Interviewer: What surface does the binder cover?

Designer: A patch on a DUF4352 domain-containing protein from an uncultured bacterium: an exposed strand and the helix and loops beside it, mixing hydrophobic and acidic side chains. All structures and binding effects here come from computation, not measurement.

Interviewer: The target sequence is: MRTYLSLTALLTSTVVVAGCVGGSSNQPVRVPAGSDTSTTETTTTATTYAVGEEAAVGGITHTVVSVAQMDVIPASATLPEWEIIAEDTPAAEGFTWLHIIGEVTNDTKEPQTLTSTGVYVSDADDNQFEVSTDTTIYVDSDKSPIYISLQPTQTIEWDGYFQVPADAEDLVLVGNDLSFLPEGEVRIDLGL

The starting binder, 64 residues long, is: SIRRFRLESTTILPLSENSLMYIWTVRNEEGKPYALIYYYKDGEKVLIIIDLDTGEIETKRRPQ

Modelled complex:
Amino acid sequence: MRTYLSLTALLTSTVVVAGCVGGSSNQPVRVPAGSDTSTTETTTTATTYAVGEEAAVGGITHTVVSVAQMDVIPASATLPEWEIIAEDTPAAEGFTWLHIIGEVTNDTKEPQTLTSTGVYVSDADDNQFEVSTDTTIYVDSDKSPIYISLQPTQTIEWDGYFQVPADAEDLVLVGNDLSFLPEGEVRIDLGL
Amino acid sequence: SIRRFRLESTTILPLSENSLMYIWTVRNEEGKPYALIYYYKDGEKVLIIIDLDTGEIETKRRPQ
């Protein structure tokens, strides 16, 4: 039974596509130019949340608490409790830093784990920008979304730096259901 | 008393099923190399500072 699942499940395609009168390939969905139709556009039925709003998927709730953009992470962002300071960290040429503080709540009945693929930044072209691992000296290790364990009912605040192209448009935080094979996600407009 | 370092690399290793260890290689203002090892375990944050030229080790601990 190992292989048949891989295909059928994929194709239950909620039909999105089919209609097109035709074609059986592809591009799934997109019949773009010609396709559709009608357009019915309520396409905006897909909800994009805002900073400060709770966005739930699969028993997991994501919230973006704050976003700050900066071209250079200043030395003063180093964890001051240890009496050490790292030097400034400029973003690479053509890039900028986003400092994001978020919250995640596990309302499932089982332990879950937030990792760098469970929250990430996406742009208008669906590029995925994961949390920077080279900035951990600026973030407590128990708050980095590289790895956070969440017991049922637990809420944790996370803190991370994301390097994104300076000219990127429509930046959102994407948060998913934290399962091994995520089945859903939410998108939160970063307000940039 | 604040020590200034330039960060050169970060390594992330699993410490247990619930925590990570960060290893930062850094240099001080004179260019001397250090390793900083940082982790959280059993309600306690630990920073280990290793002078890579001499092998001297300093350990700092703080409660969560």

If we try Tyr40Glu in the binder, what do you anticipate?

Designer: Essentially no predicted change. Tyrosine only grazes target Ser141. Glutamate hydrogen-bonds to it, but the pose shifts and a backbone bond to target Glu83 goes, perhaps cancelling the benefit. We keep the start.

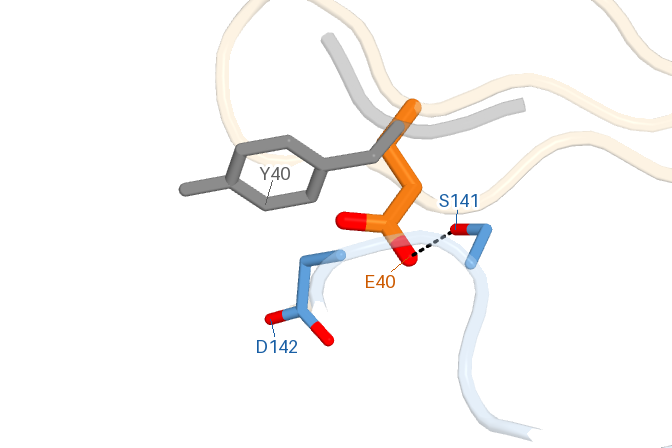
Tyr40Glu beside target Ser141 and Asp142, with the old side chain gray, the new one orange and target residues blue. Here and below, any dashes link polar atoms that lie close in one sampled model; a bond that most other predictions lack is treated as absent in the text.

Interviewer: Say we engineer Ile12Thr. Gain, loss or no real change?

Designer: No real change is predicted, so it isn't kept. Threonine gives up isoleucine's contact with target Thr133, which seems to matter little.

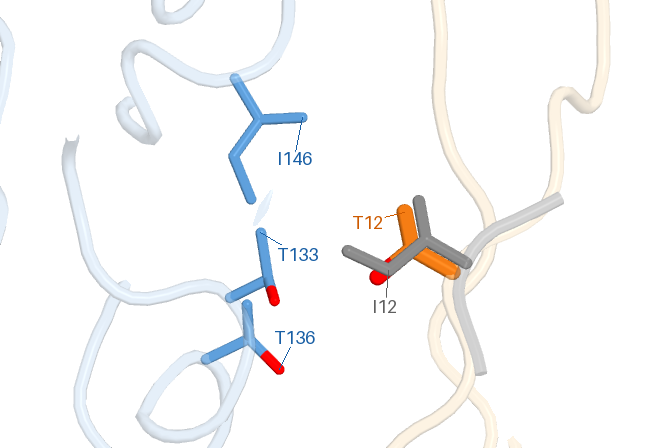
Ile12Thr with target Thr133, Thr136 and Ile146.

Interviewer: Does binding survive Trp24Tyr intact?

Designer: Yes, and it is predicted to improve, making this the running best. Like tryptophan, tyrosine hydrogen-bonds to target Thr136 and lies against it and Ile137. In a shifted pose, it also reaches that threonine's backbone and target Trp82 and Ile84. A smaller ring with a hydroxyl may fit this partly polar spot better.

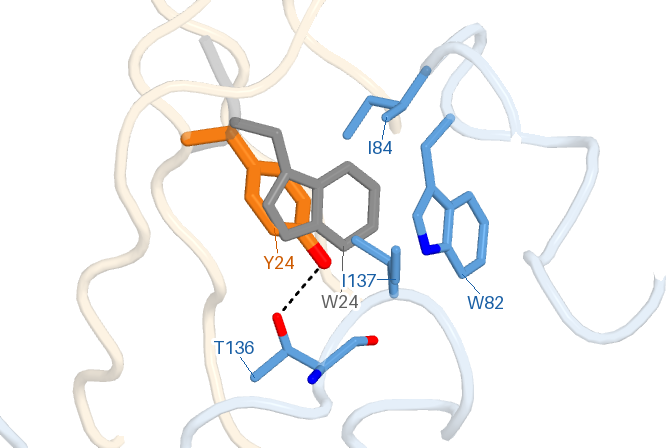
Trp24Tyr among target Trp82, Ile84, Thr136 and Ile137.

Interviewer: What would you expect from Arg3Tyr, Tyr22Phe and Lys60Ile together?

Designer: A predicted decline, with no reliable placement on the target. In the running best, Arg3 bonds to the backbone of target Thr78 and Ile84, Tyr22 to that of target Val139, and Lys60 forms a salt bridge with target Glu83. Those polar links are all at risk, but no edit can be singled out.

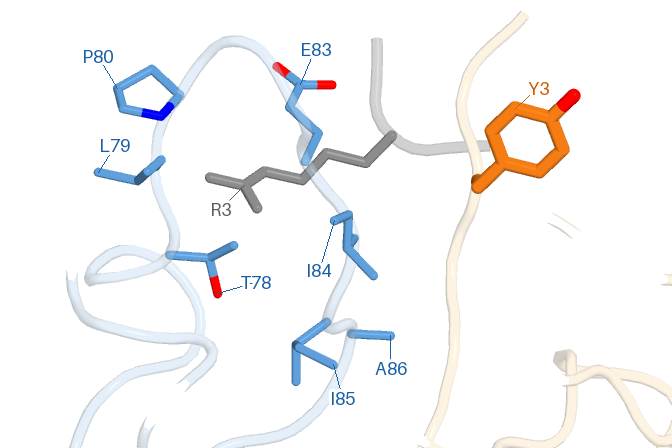
Arg3Tyr near target Thr78, Pro80 and Ile84.

Interviewer: Leu36Val, Tyr39Val and Leu52Glu: gain, loss or neither?

Designer: A large predicted loss, and the binder's position becomes uncertain. Beforehand, Leu36 rests against target Ile84, Tyr39 brushes target Ser141, and Leu52 makes no lasting contact. So little contact hardly explains the drop; the binder's own fold might suffer.

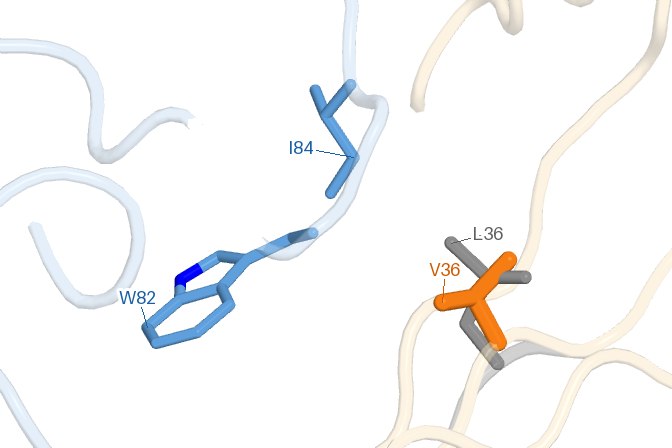
Leu36Val near target Trp82 and Ile84, overlaid on the earlier pose.

Interviewer: Does binding withstand Arg6Asn, Leu20Ile and Tyr24Asp?

Designer: No, it weakens greatly in the prediction, and no dependable pose emerges. Arg6 lies against target Ile85, and Leu20 against target Ile146 and Tyr147. Aspartate replaces the Tyr24 ring with a charge among hydrophobic neighbours, a plausible but unproven cause.

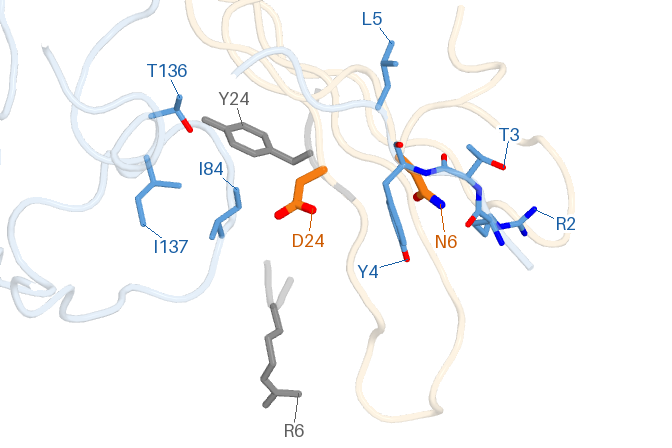
Tyr24Asp and Arg6Asn overlaid on the earlier pose, with target residues including Ile84, Thr136 and Ile137.

Interviewer: And if we try Leu47Trp alone?

Designer: A steep predicted decline, without a credible pose. Leucine sits against target Trp82 and Glu83. The bulkier ring may not fit with the neighbours it has in this design.

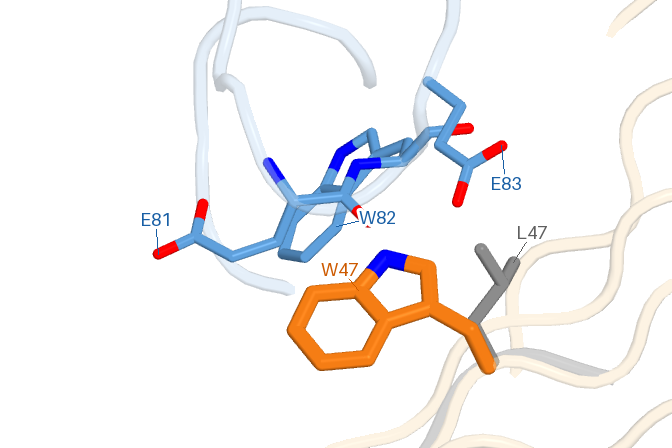
Leu47Trp overlaid on the earlier pose, near target Glu81, Trp82 and Glu83.

Interviewer: Say we introduce Arg3Ile, Arg4His and Ser19Asn. Which way does it go?

Designer: Toward a predicted loss, with the placement unresolved. Ser19 only skims target Tyr147, but Arg4 forms a salt bridge with target Glu83, and Arg3 lies along target Thr78 and Pro80. Removing positive charge near an acidic surface could contribute.

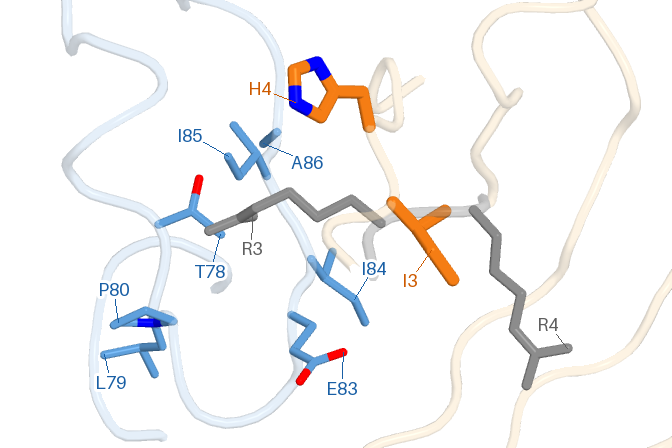
Arg3Ile and Arg4His along target Thr78 to Ala86.

Interviewer: Is binding intact after Leu20Phe, Pro33Leu and Tyr38His?

Designer: No, it is predicted to be far weaker, with no trustworthy pose. The edits alter Leu20, against target Ile146 and Tyr147, and Tyr38, which touches target Trp82 and bonds to Asp140. Pro33 has no stable contact but may shape the fold. Their effects can't be separated.

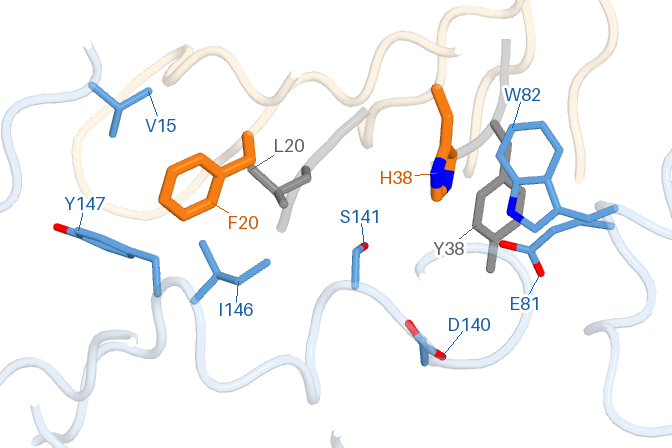
Leu20Phe and Tyr38His with target Trp82, Asp140, Ile146 and Tyr147.

Interviewer: What do you anticipate from Ile2Val, Phe5Arg and Leu20Lys?

Designer: A large predicted decline, again without a settled pose. Ile2 hardly reaches the target, but Phe5 pairs its backbone with target Glu83 and Ile85, and Leu20 covers hydrophobic side chains. Charges may suit those two positions poorly. Since the Trp24Tyr variant, nothing has been carried forward.

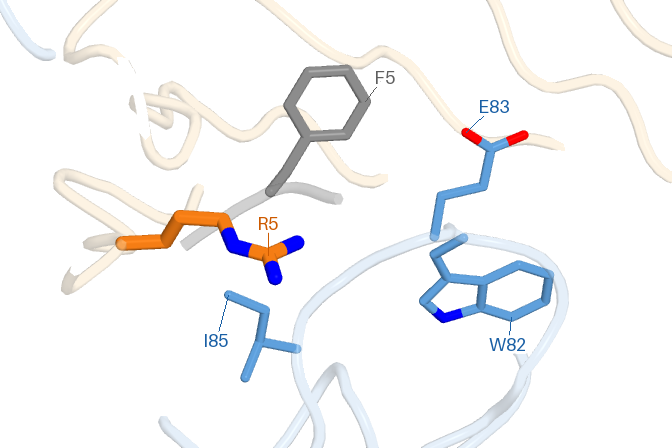
Phe5Arg overlaid on the earlier pose, beside target Trp82, Glu83 and Ile85.

Interviewer: Pro14Ala, Tyr22Trp and Lys60Phe: gain, loss or no change?

Designer: A predicted loss, so we drop them. Position 14 has no steady contact either way. Trp22 still meets target Thr136 and Ser141 but loses tyrosine's bond to the backbone of Val139, perhaps for lack of the hydroxyl. Phe60 trades the salt bridge with target Glu83 for contact with Trp82, and the pose moves.

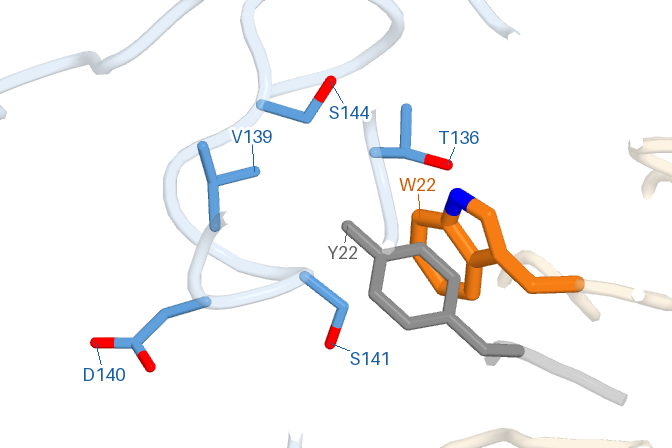
Tyr22Trp with target Thr136, Val139, Asp140 and Ser141.

Interviewer: Does binding survive Tyr38Lys, Tyr40Lys and Lys60Leu?

Designer: Yes, and the predicted improvement is large, giving a new running best. The pose shifts, and Lys38 exchanges tyrosine's contacts with target Trp82 and Asp140 for hydrogen bonds to the backbone of Thr136 and Val139. Lys40 adds a salt bridge to an existing contact with target Asp142. Leu60 leaves the Glu83 bridge to rest on target Trp82. Flexible, positive side chains plausibly suit the acidic loop, though the credit is shared.

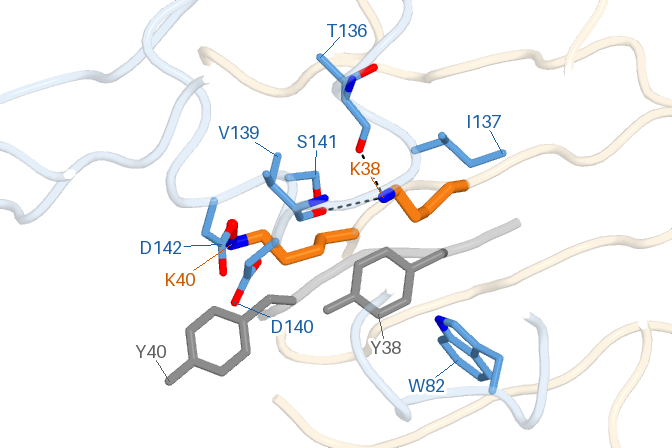
Tyr38Lys and Tyr40Lys with target Thr136, Val139, Asp140 and Asp142.

Interviewer: What would Ile23Val do?

Designer: Essentially nothing to predicted binding, and it isn't kept. Neither side chain holds a target contact here, though binder Leu47 slips off target Ile84.

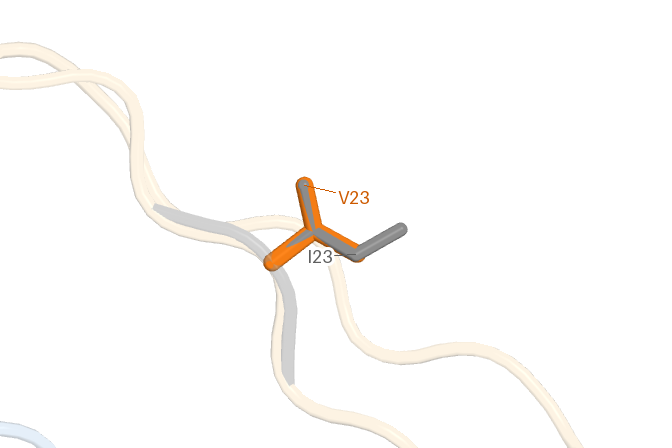
Ile23Val, with the old binder overlaid on the new pose and no target residue close enough to draw.

Interviewer: Say we make Ile2Leu, Arg3Glu and Ile12Val. Gain or loss, if either?

Designer: A predicted loss, so the running best stays. Leu2 loses isoleucine's hold on target Glu83 and Ile85, and Val12 retreats from target Thr133 and Ile146. Glu3 keeps the backbone pairing with target Ile85 but not with Glu83, possibly because like charges repel.

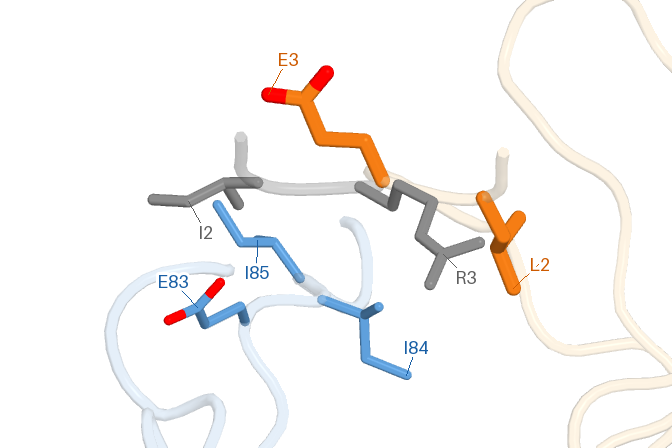
Arg3Glu and Ile2Leu beside target Glu83, Ile84 and Ile85.

Interviewer: Does binding hold up with Ser9His?

Designer: Yes, it is predicted to stay about the same, and we keep serine. Both residues only graze target Asp134. Binder Ile12 loses touch with target Ile146 at little apparent cost.

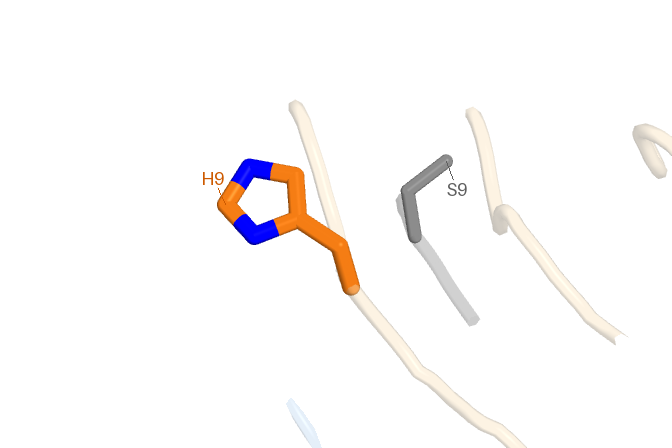
Ser9His, with no target residue close enough to draw.

Interviewer: If we try Ser1Gln, Arg3Tyr and Leu47Trp, what do you expect?

Designer: A predicted improvement, and this becomes the running best. The edited positions keep their partners: Gln1 brushes target Glu83, Tyr3 pairs through its backbone with Glu83 and Ile85, and Trp47 lies against target Trp82 and Ile84. Elsewhere, binder Leu60 reaches Ile84 and binder Arg62 gains a salt bridge with Glu83. Leu47Trp alone fares very badly in the earlier design, so its effect seems to depend on context, perhaps the changed neighbours at binder positions 38 and 60.

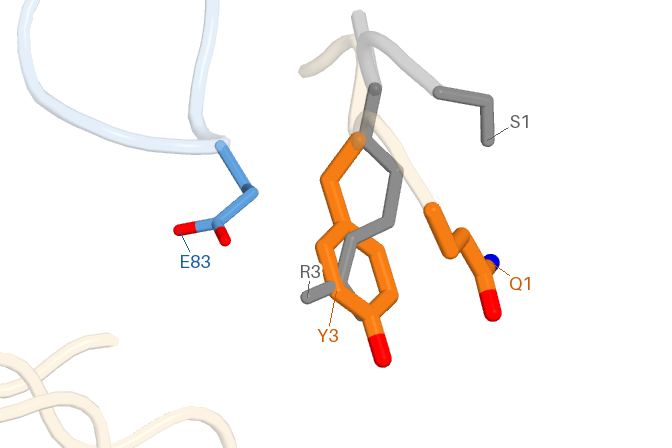
Arg3Tyr and Ser1Gln near target Glu83, with the old binder overlaid on the new pose.

Interviewer: Tyr22Ser, Trp47Leu and Arg62Asn: gain, loss or neither?

Designer: A large predicted loss, so none is kept. Ser22 loses tyrosine's contact and backbone bond with target Ser141 and scarcely reaches Thr136. Leu47 keeps target Trp82 but not Ile84. Asn62 gives up the salt bridge with target Glu83 and the bond to Glu81's backbone. The pose shifts, and the shorter side chains probably leave the interface underfilled.

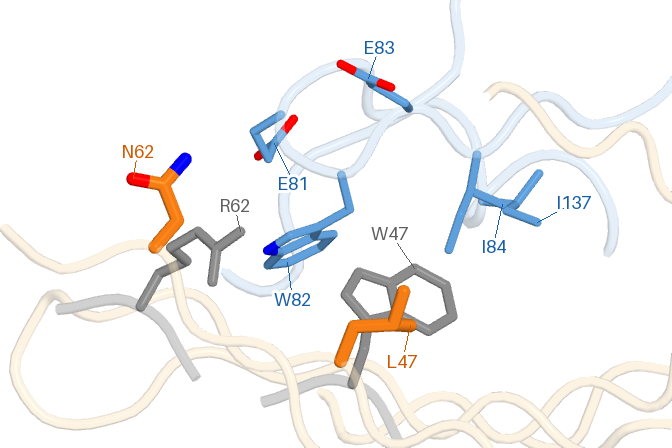
Arg62Asn and Trp47Leu with target Glu81, Trp82, Glu83 and Ile84.

Interviewer: Does binding survive Phe5Trp intact?

Designer: No, it weakens sharply in the prediction, and phenylalanine stays. Tryptophan retains the contact with target Ile84 and the backbone pairing with Ile85 and Glu87, so local contacts don't explain it. Binder Leu60 loses Ile84 and binder Arg62 loses its salt bridge, suggesting the larger ring disturbs the surrounding fit.

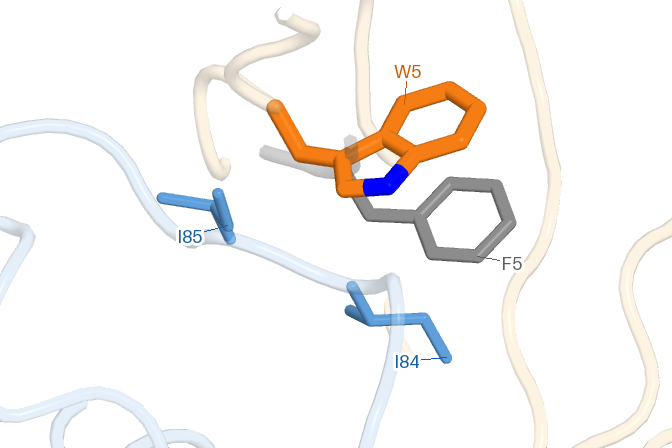
Phe5Trp beside target Ile84 and Ile85.

Interviewer: Which design is best overall?

Designer: The one combining Ser1Gln, Arg3Tyr, Trp24Tyr, Tyr38Lys, Tyr40Lys, Leu47Trp and Lys60Leu. It is predicted to bind far better than the start, with a confidently modelled interface.

Its sequence is: QIYRFRLESTTILPLSENSLMYIYTVRNEEGKPYALIKYKKDGEKVWIIIDLDTGEIETLRRPQ

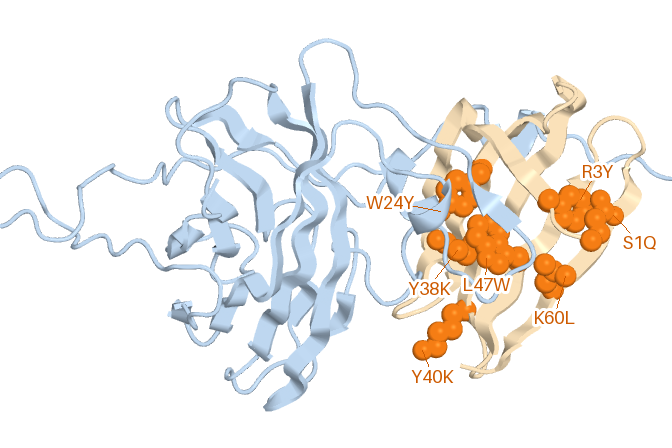
The final complex, with the target pale blue, the binder pale orange and side chains that differ from the start as orange spheres.

Interviewer: What does this target want from a binder?

Designer: The predictions favor a strand whose positions 3 and 5 pair with the backbone of target Glu83, Ile85 and Glu87, with phenylalanine at 5. Target Trp82 and Ile84 suit hydrophobic cover from binder Trp47 and Leu60, while binder Leu20 covers target Ile146 and Tyr147. Tyrosines at 22 and 24 supply both rings and hydrogen bonds around target Thr136. Positive side chains line the polar rim: binder Lys38 meets target backbone, Lys40 meets target Asp142, Lys45 meets Glu81 and Asp140, and Arg62 meets Glu83.

The predictions disfavor tryptophan at binder position 5, and at 47 without suitable neighbours. Less certainly, since these edits come in groups, they argue against charge at 5, 20 or 24, an acid at 3, and shortening the side chains at 22, 47 and 62.